# Side-chain replacements in a nanobody against an HPr domain-containing protein

The target was an HPr domain-containing protein from Eubacteriales, possibly one domain of a longer chain.

Target sequence: MEGLQTMYTETISLSSIDAVKKFVCIANEYDFTINLLSDKYKIDAKSIMSVFSLDLSKPITVEIEEECPEKLKKEIQEFKL

The binder was a nanobody of 122 residues, with three variable loops called CDR1, CDR2 and CDR3.

Starting sequence: EVQLVESGGGLVQPGGSLTLSCAASGFTVSDYVMAWYRQAPGKKRELVAGIIDEDETGYMDSVKGRFTISRDNAKNSVYLQMNSLRAEDTAVYYCARINFPGDGDPTDYRSWGQGTLVTVSS

Folding the sequences together gives this model.
């Protein structure tokens, strides 16, 4: 249970240039790792070019392997499917 | 109809330079992320460079400092300046528009051109 208790995941949609820019900006406010998963790919949400390498036409999973701050959970809500 | 037409490929010696052009129609390039991809024979197509707007660009590590992506909104075109070319840069280069949900076919997140061949050889 240890690893799963500290994992936060959420399914989001990044449907415009502005949405991607906002999400990457939010991710860069935190010093812990924030990953985006699409199909079998896992990339760093803090790198805008890495994010644009994903298939953004499909839902994307946010993955944080730490306790997610409540402020960040609220910020992620804007992108939630 | 969305169309992307690449040009400017050719044969060049190592250390040489080429400028690739991508003429876009059916959409405004400044509304989208535009990118150059390349595919060497037998390899997967890989992202080379992307442009989000005039101030935000990105490059794969192996081309940083050698390649520059740019766009000309008045000509609705995207460019890839390739300097200090190496044999490893030999590939078909494709221009792409990054699609978002609601753009075109929901199963394909990129709209592609037909490609232009770059061969770097002595």
């Amino acid at each position: 249970m240890e690893g799963l208790q500290t994992m936060y995941t959420e399914t989001i949609s990044l449907s415009s240039i502005d949405a991607v820019k906002k999400f990457v900006c939010i991710a860069n406010e935190y010093d812990f790792t924030i990953n985006l998963l699409s199909d079998k790919y896992k990339i760093d949400a803090k790198s805008i070019m890495s994010v644009f390498s994903l298939d953004l036409s499909k839902p994307i999973t946010v993955e944080i392997e730490e306790e997610c701050p409540e402020k960040l959970k609220k910020e992620i809500q804007e992108f939630k499917l | 109809e969305v169309q992307l037409v690449e040009s400017g490929g050719g044969l060049v010696q190592p250390g040489g330079s080429l400028t690739l052009s991508c003429a876009a129609s059916g959409f405004t390039v400044s509304d989208y992320v535009m990118a150059w991809y390349r595919q060497a024979p037998g390899k997967k197509r890989e992202l080379v460079a992307g442009i989000i707007d005039e101030d935000e660009t990105g490059y794969m590590d192996s081309v940083k400092g050698r390649f520059t992506i740019s766009r000309d909104n008045a000509k609705n075109s995207v460019y890839l300046q390739m300097n200090s070319l190496r044999a490893e840069d030999t590939a078909v280069y494709y221009c792409a528009r990054i699609n978002f949900p609601g753009d075109g076919d929901p199963t394909d997140y990129r709209s592609w051109g037909q490609g232009t061949l770059v061969t770097v050889s002595s």

Numbering runs sequentially along each chain, without an antibody scheme. The target's site comprised the helical residues Ile17, Lys21, Ile48, Met49, Val51 and Phe52, and two loop segments, Ser13 through Ser16 and Leu54 through Lys58.

Every structure and every effect on binding here was a computational prediction, not a measurement. Each mutant was made from the best nanobody so far, called the parent. The starting design could not be placed reliably on the target.

## Asn99 to Ser and Pro101 to Tyr

With Asn99 to Ser and Pro101 to Tyr in CDR3, predicted binding was about the same as the parent's. Shortening one polar side chain and exchanging a rigid proline for an aromatic left the binding position uncertain, and neither replacement was kept.

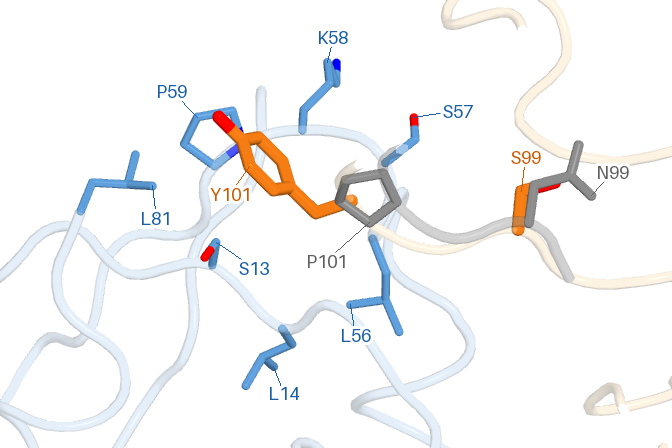
Binder Asn99 to Ser and Pro101 to Tyr near target Leu14, Leu56 and Ser57, with old side chains gray, new ones orange and target residues blue. Throughout, dashed lines are the polar contacts of just the one model drawn; the text goes by what most predictions agree on, which may be fewer bonds.

## Val33 to Pro and Asp105 to Tyr

On this prediction, Val33 to Pro in CDR1 and Asp105 to Tyr in CDR3 made binding little different. One restricted the backbone and the other removed a charge, but no dependable interface emerged, and the parent stayed.

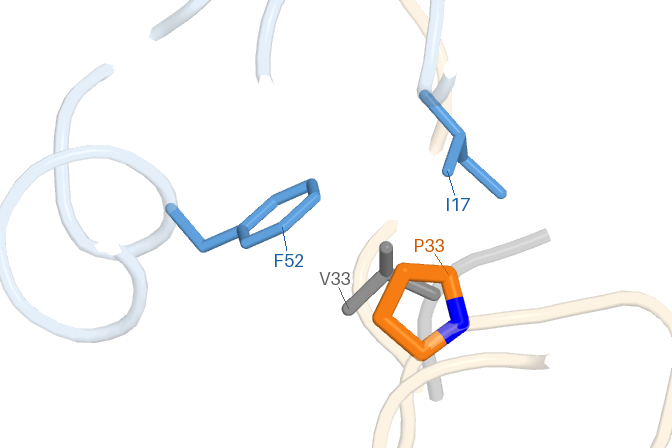
Binder Val33 to Pro near target Ile17 and Phe52.

## Gly58 to Ser and Tyr109 to Trp

Gly58 to Ser in CDR2 with Tyr109 to Trp in CDR3 counted as neutral for predicted binding. Both residues grew, yet the nanobody's placement remained unresolved, and the pair was set aside.

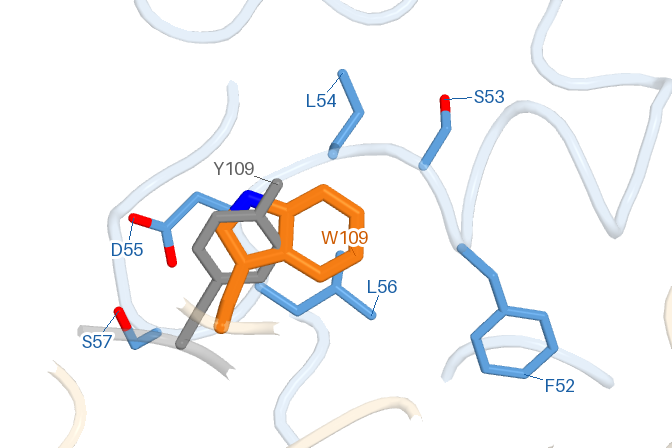
Binder Tyr109 to Trp near target Phe52 through Ser57.

## Phe100 to Tyr and Tyr109 to Asn

Once Phe100 to Tyr and Tyr109 to Asn were in CDR3, expected affinity was essentially unchanged. This time contacts could be read: Tyr100 lay against target Ser15, Ser16, Ile17, Phe52 and Leu56, and Asn109 against target Asp55. Plausible contacts alone did not amount to an improvement, and the parent remained.

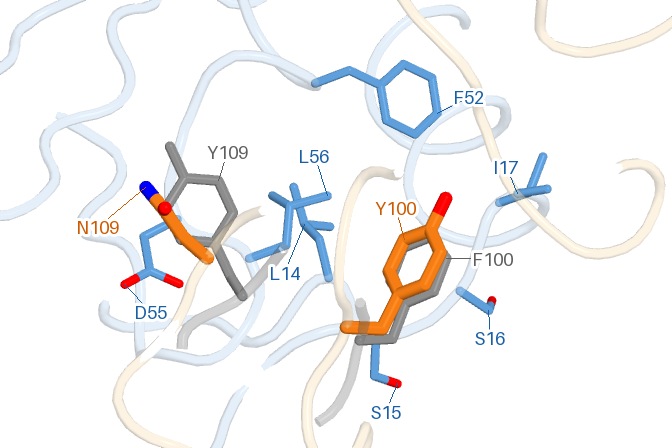
Binder Phe100 to Tyr and Tyr109 to Asn near target Ile17, Phe52, Asp55 and Leu56.

## Val33 to Trp and Phe100 to Asn

Val33 to Trp with Phe100 to Asn made for a worse predicted binder and was dropped. Added bulk in CDR1 or the lost aromatic ring in CDR3 could have been responsible, but neither mutant nor parent offered trustworthy contacts to judge by.

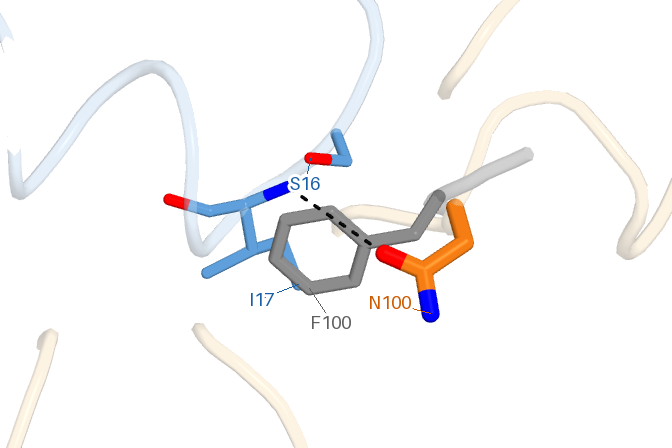
Binder Phe100 to Asn near target Ser16 and Ile17, with the parent laid onto the mutant's pose.

## Val33 to Ile and Thr57 to Val

With Val33 to Ile and Thr57 to Val in place, predicted binding was far stronger, and this mutant became the parent. The nanobody now had a defined position. Its Ile33 packed against target Ile17, Val20 and Phe52, while its Val57, in CDR2, grazed target Ile48.

Isoleucine added one carbon, and valine put a methyl where threonine had a hydroxyl. Both plausibly suited this hydrophobic surface, although the credit could not be divided between them.

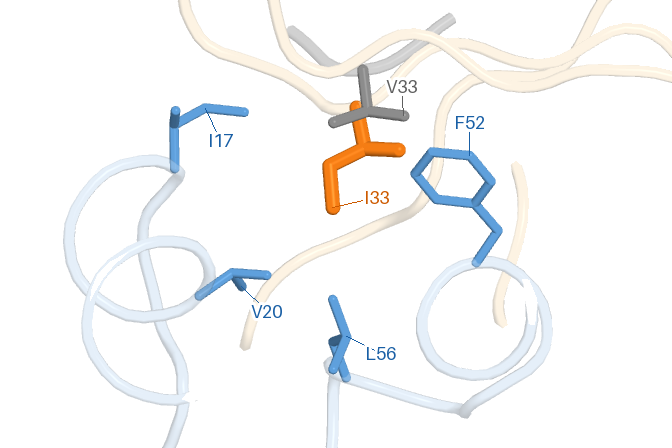
Binder Val33 to Ile near target Ile17, Val20, Phe52 and Leu56.

## Val57 to Thr and Asn99 to Gly

Val57 to Thr with Asn99 to Gly was predicted to weaken binding and was not kept. Thr57 lost the light touch on target Ile48, while Gly99 still skimmed target Leu56 and Ser57. Binder Arg110 gained a hydrogen bond to the backbone of target Phe52, perhaps outweighed by a more polar CDR2 or a floppier CDR3.

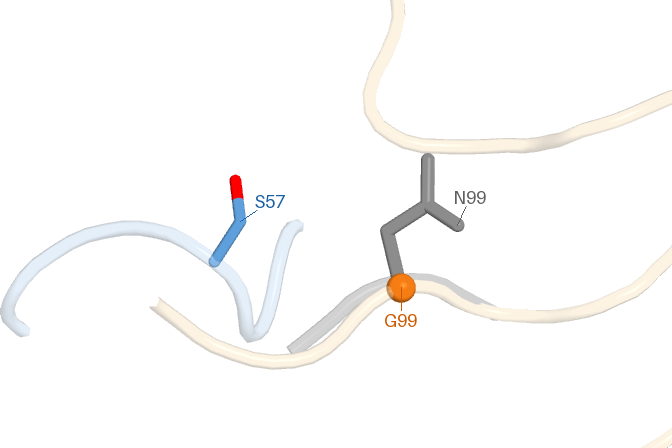
Binder Asn99 to Gly near target Ser57.

## Ile51 to Tyr and Pro101 to Asn

Ile51 to Tyr in CDR2 with Pro101 to Asn lost to the parent in predicted binding. Tyr51 gave up a marginal contact with target Phe52. Pro101 had rested on target Ser15 and Ser57; Asn101 kept the latter and formed a backbone-to-backbone hydrogen bond with target Leu56.

Binder Asp53 and Ile98 also gained packing on target Lys21 and Phe52, respectively, so the contacts did not readily explain the loss. Losing proline's rigidity may have contributed.

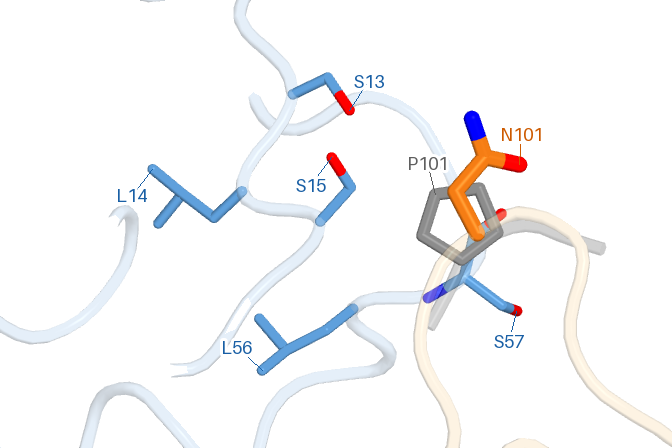
Binder Pro101 to Asn near target Ser15, Leu56 and Ser57.

## Glu56 to Asp and Tyr59 to Phe

Once Glu56 to Asp and Tyr59 to Phe were in CDR2, expected affinity was higher, and both were carried forward. Glu56 had brushed target Ile48 and Phe52, whereas the shorter Asp56 brushed Lys21 and Phe52. Phe59, like the tyrosine, only grazed target Met49. Having the acid near a positive lysine may have helped, but such faint contacts explained little.

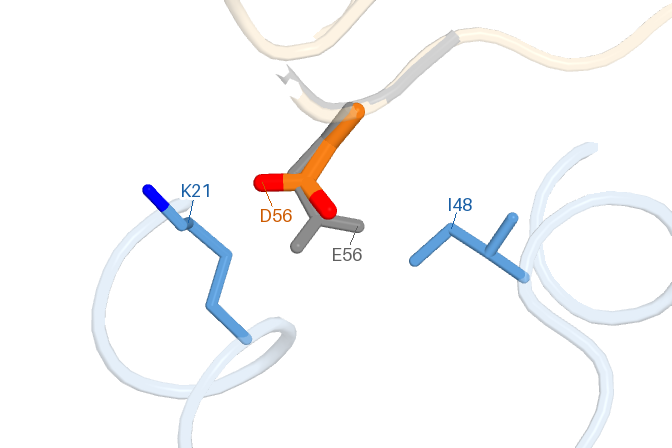
Binder Glu56 to Asp near target Lys21 and Ile48.

## Ile98 to Trp

Ile98 to Trp in CDR3 made for a better predicted binder, which became the parent. Isoleucine had packed only against target Leu56. Tryptophan kept that contact, added target Phe52, and hydrogen-bonded to the target backbone at Val51 and Leu54. Its indole offered both a broad hydrophobic face and an NH donor, a likely match for a greasy patch edged by backbone carbonyls.

Other binder residues adjusted. Ile33 traded packing on target Val20 for packing on Ile17, Ile52 moved from target Ile17 to Val51, Asp56 gained target Ile48, and framework Leu47 left target Met49.

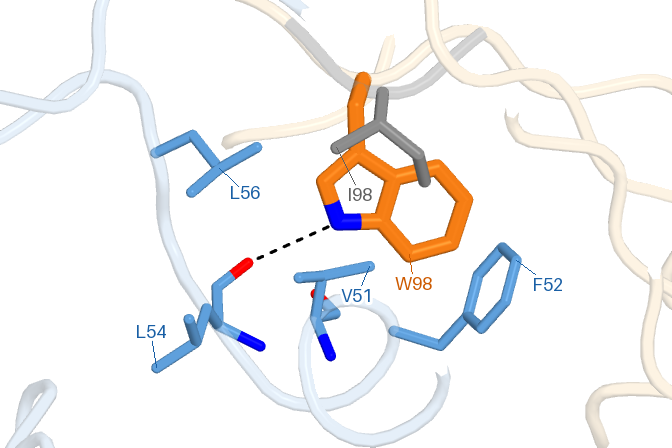
Binder Ile98 to Trp near target Val51, Phe52, Leu54 and Leu56.

## Asp53 to Ile

With Asp53 to Ile in CDR2, predicted binding was far weaker, and the parent stayed. Asp53 had formed a salt bridge with target Lys21, which an uncharged isoleucine could not replace. The mutant had no reliable placement, suggesting that this charge pair helped anchor the nanobody.

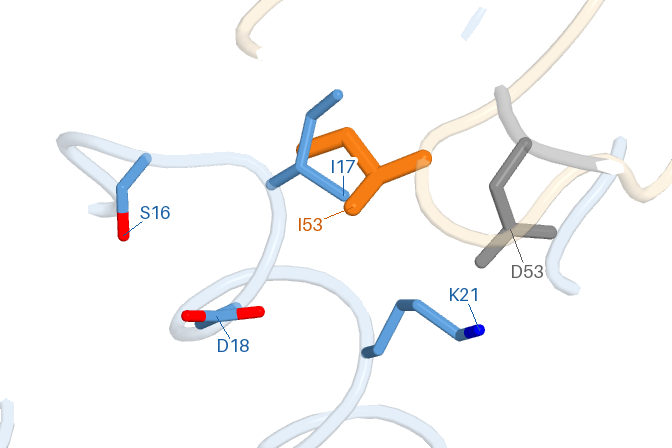
Binder Asp53 to Ile near target Ile17, Asp18 and Lys21, with the mutant laid onto the parent's pose.

## Ile51 to Met and Asn99 to Gln

On this prediction, Ile51 to Met with Asn99 to Gln made binding far weaker, and both were discarded. Ile51 had lightly touched target Phe52, and Asn99 had shared a backbone-to-backbone hydrogen bond with target Ser57. The mutant's position became uncertain. Although chemically conservative, either replacement might have disturbed the shape of its loop.

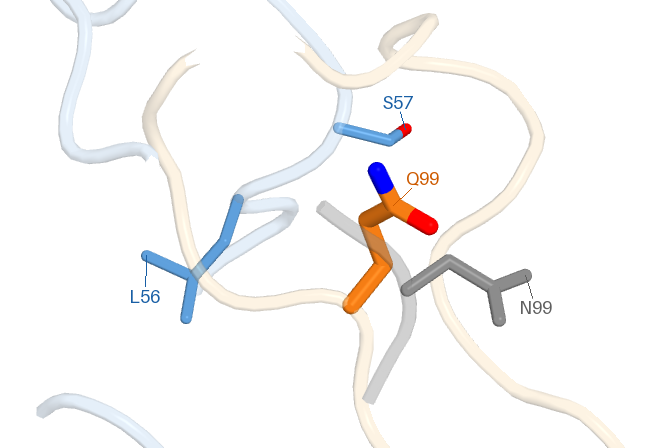
Binder Asn99 to Gln near target Leu56 and Ser57, with the mutant laid onto the parent's pose.

## Pro101 to Gln

Pro101 to Gln lost heavily to the parent in predicted binding. Proline had sat against target Ser15 and Ser57, and with glutamine no convincing complex remained. The proline ring probably supplied both a compact contact surface and a restraint on CDR3, which a long, flexible side chain would lack.

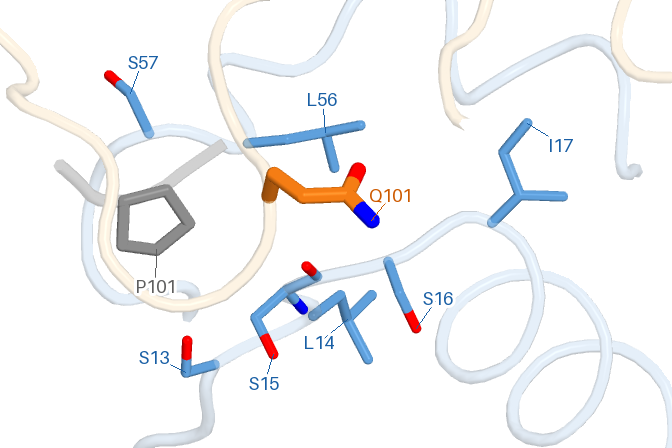
Binder Pro101 to Gln near target Ser15, Leu56 and Ser57, with the mutant laid onto the parent's pose.

## Pro101 to Tyr

Once Pro101 to Tyr was in the sequence, expected affinity was far lower, and the mutant was dropped. Tyrosine found no stable contact in place of proline's, and the nanobody shifted. Its Ile52 and Trp98 lost their packing and hydrogen bond, respectively, with target Val51, and its Asp56 lost a salt bridge to target Lys21.

The same replacement had looked harmless alongside Asn99 to Ser, perhaps because the starting design had no settled interface to lose.

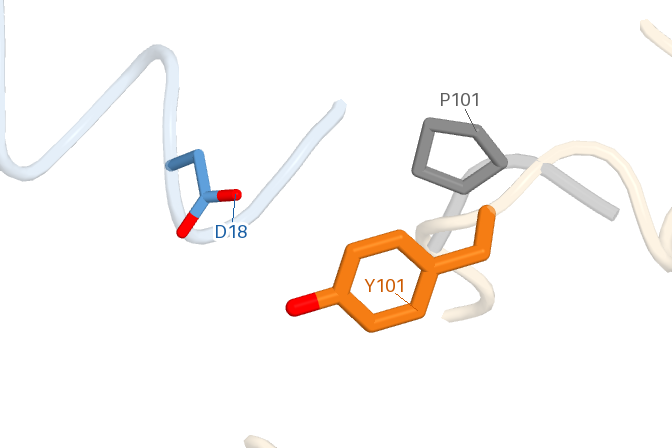
Binder Pro101 to Tyr near target Asp18, with the parent laid onto the mutant's pose.

## Val57 to Thr and Gly58 to Arg

Val57 to Thr with Gly58 to Arg made for a far worse predicted binder and was rejected. Both original residues had just reached target Met49, whereas the mutant could not be positioned with confidence. A hydroxyl and a bulky charged group may have been unwelcome beside methionine, or CDR2 may have needed glycine's backbone freedom.

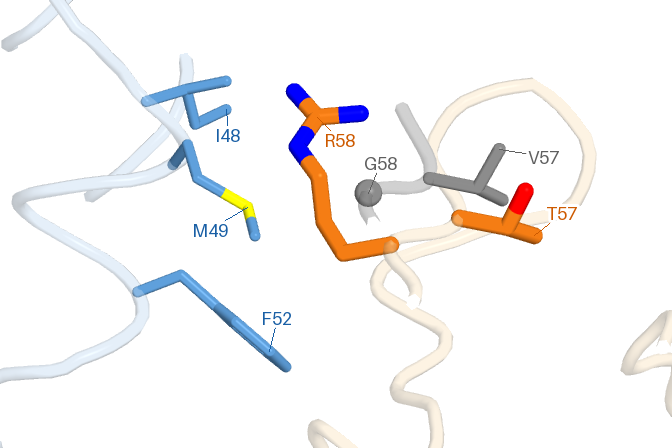
Binder Val57 to Thr and Gly58 to Arg near target Ile48, Met49 and Phe52.

## Tyr109 to Ala

With Tyr109 to Ala in place, predicted binding was far weaker, and the parent was retained. Tyrosine had lain against target Leu54 and Asp55, and cutting it to a methyl left no well-defined complex. The large side chain probably covered this target loop, braced CDR3, or both.

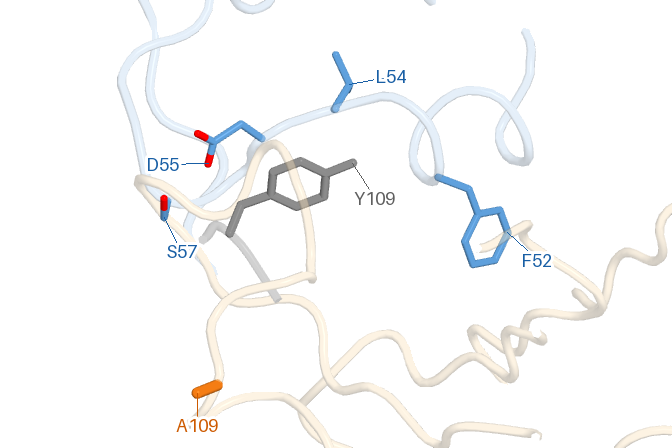
Binder Tyr109 to Ala near target Leu54 and Asp55, with the mutant laid onto the parent's pose.

## Val57 to Thr and Trp98 to Ile

Val57 to Thr with Trp98 to Ile was predicted to weaken binding and was not kept. Thr57 grazed target Ile48 and Phe52 instead of Met49. Ile98 held on to target Leu56 but lost the packing on Phe52 and both backbone hydrogen bonds. The adjustments that had accompanied tryptophan also reversed, which pointed to its removal as a cause, though Thr57 may have shared the blame.

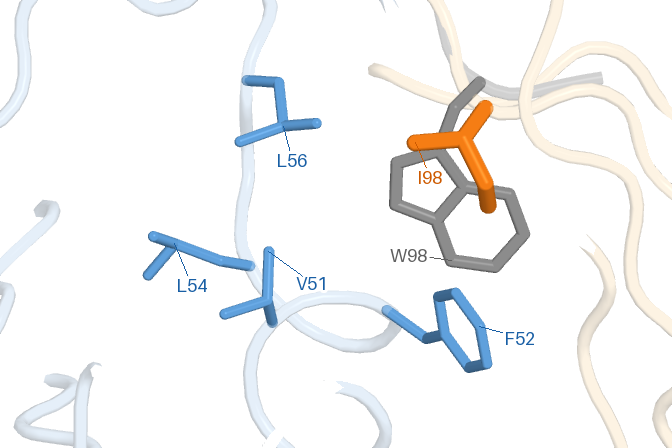
Binder Trp98 to Ile near target Val51, Phe52, Leu54 and Leu56.

## Asp56 to Phe and Tyr109 to Ile

Asp56 to Phe with Tyr109 to Ile lost to the parent by a wide margin in predicted binding. Phe56 packed against target Lys21 and Ile48 but could not form the salt bridge, and Ile109 kept target Asp55 but not Leu54. Binder Ile33 also lost target Ile17, while binder Ile52 and Trp98 lost their holds on target Val51. Nonpolar packing apparently could not substitute for the charge, the tyrosine ring, or both.

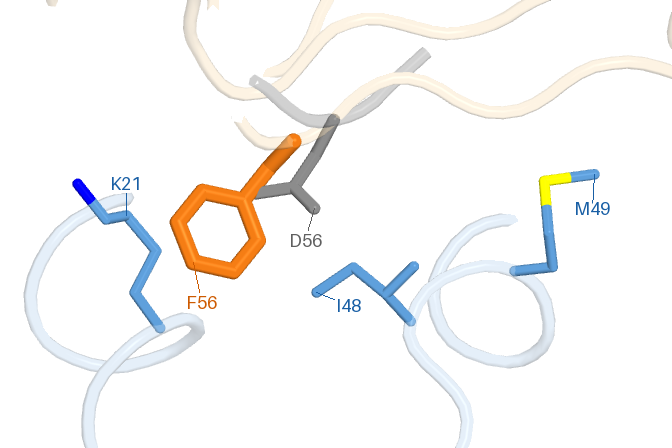
Binder Asp56 to Phe near target Lys21, Ile48 and Met49.

## Ile33 to Val and Phe59 to Tyr

Once Ile33 to Val and Phe59 to Tyr had restored two starting residues, expected affinity was far lower, and the parent stood. The smaller Val33 touched target Val51 and Phe52 instead of Ile17 and Phe52. Binder Ile52 picked up target Ile17 and Lys21, and binder Asp56 lost its salt bridge. Neither residue at binder position 59 made a steady contact, so position 33 was the likelier, though unproven, cause.

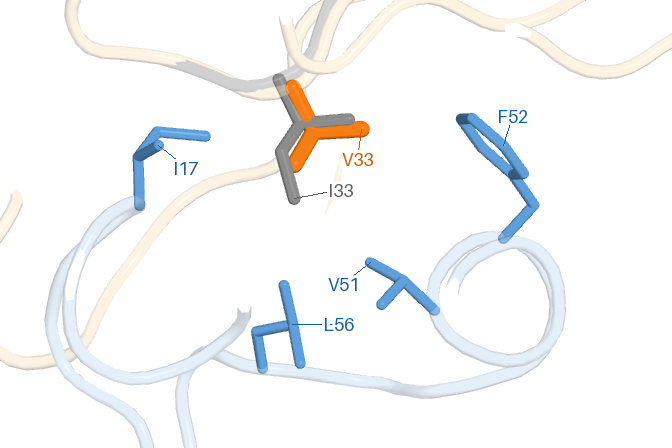
Binder Ile33 to Val near target Ile17, Val51, Phe52 and Leu56.

## What the target wanted from a binder

The best design carried Val33 to Ile, Glu56 to Asp, Thr57 to Val, Tyr59 to Phe and Ile98 to Trp. It was predicted to bind far better than the start, through a confidently modelled interface.

Final sequence: EVQLVESGGGLVQPGGSLTLSCAASGFTVSDYIMAWYRQAPGKKRELVAGIIDEDDVGFMDSVKGRFTISRDNAKNSVYLQMNSLRAEDTAVYYCARWNFPGDGDPTDYRSWGQGTLVTVSS

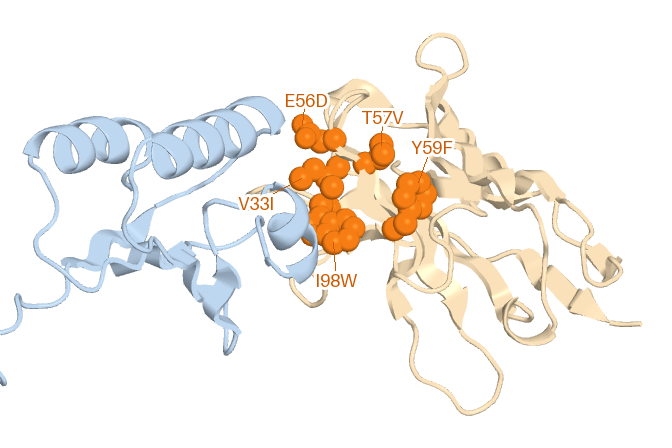
The final complex, with the target pale blue, the binder pale orange and side chains that differ from the start as orange spheres.

The predictions favored hydrophobic cover for target Phe52 and its neighbors, supplied by binder Ile33, Leu47, Ile52 and Trp98. Tryptophan at 98, the only gain isolated by a single replacement, combined that packing with hydrogen bonds to the target backbone. Beside this patch, they favored short acidic side chains at binder positions 53 and 56, paired with target Lys21.

Along the target's loops, they favored a compact, rigid proline at binder position 101 and a large aromatic at 109. Binder Asn99 added a backbone hydrogen bond to target Ser57, and binder Phe100 covered target Ser15, Ser16, Ile17 and Leu56.

The clearest things to avoid were replacing binder Asp53 with a nonpolar residue, putting glutamine or tyrosine at 101, and truncating Tyr109. On the less direct evidence of paired replacements, the predictions also favored keeping isoleucine at 33 and 51, valine at 57 and glycine at 58, even though the last three made little contact with the target.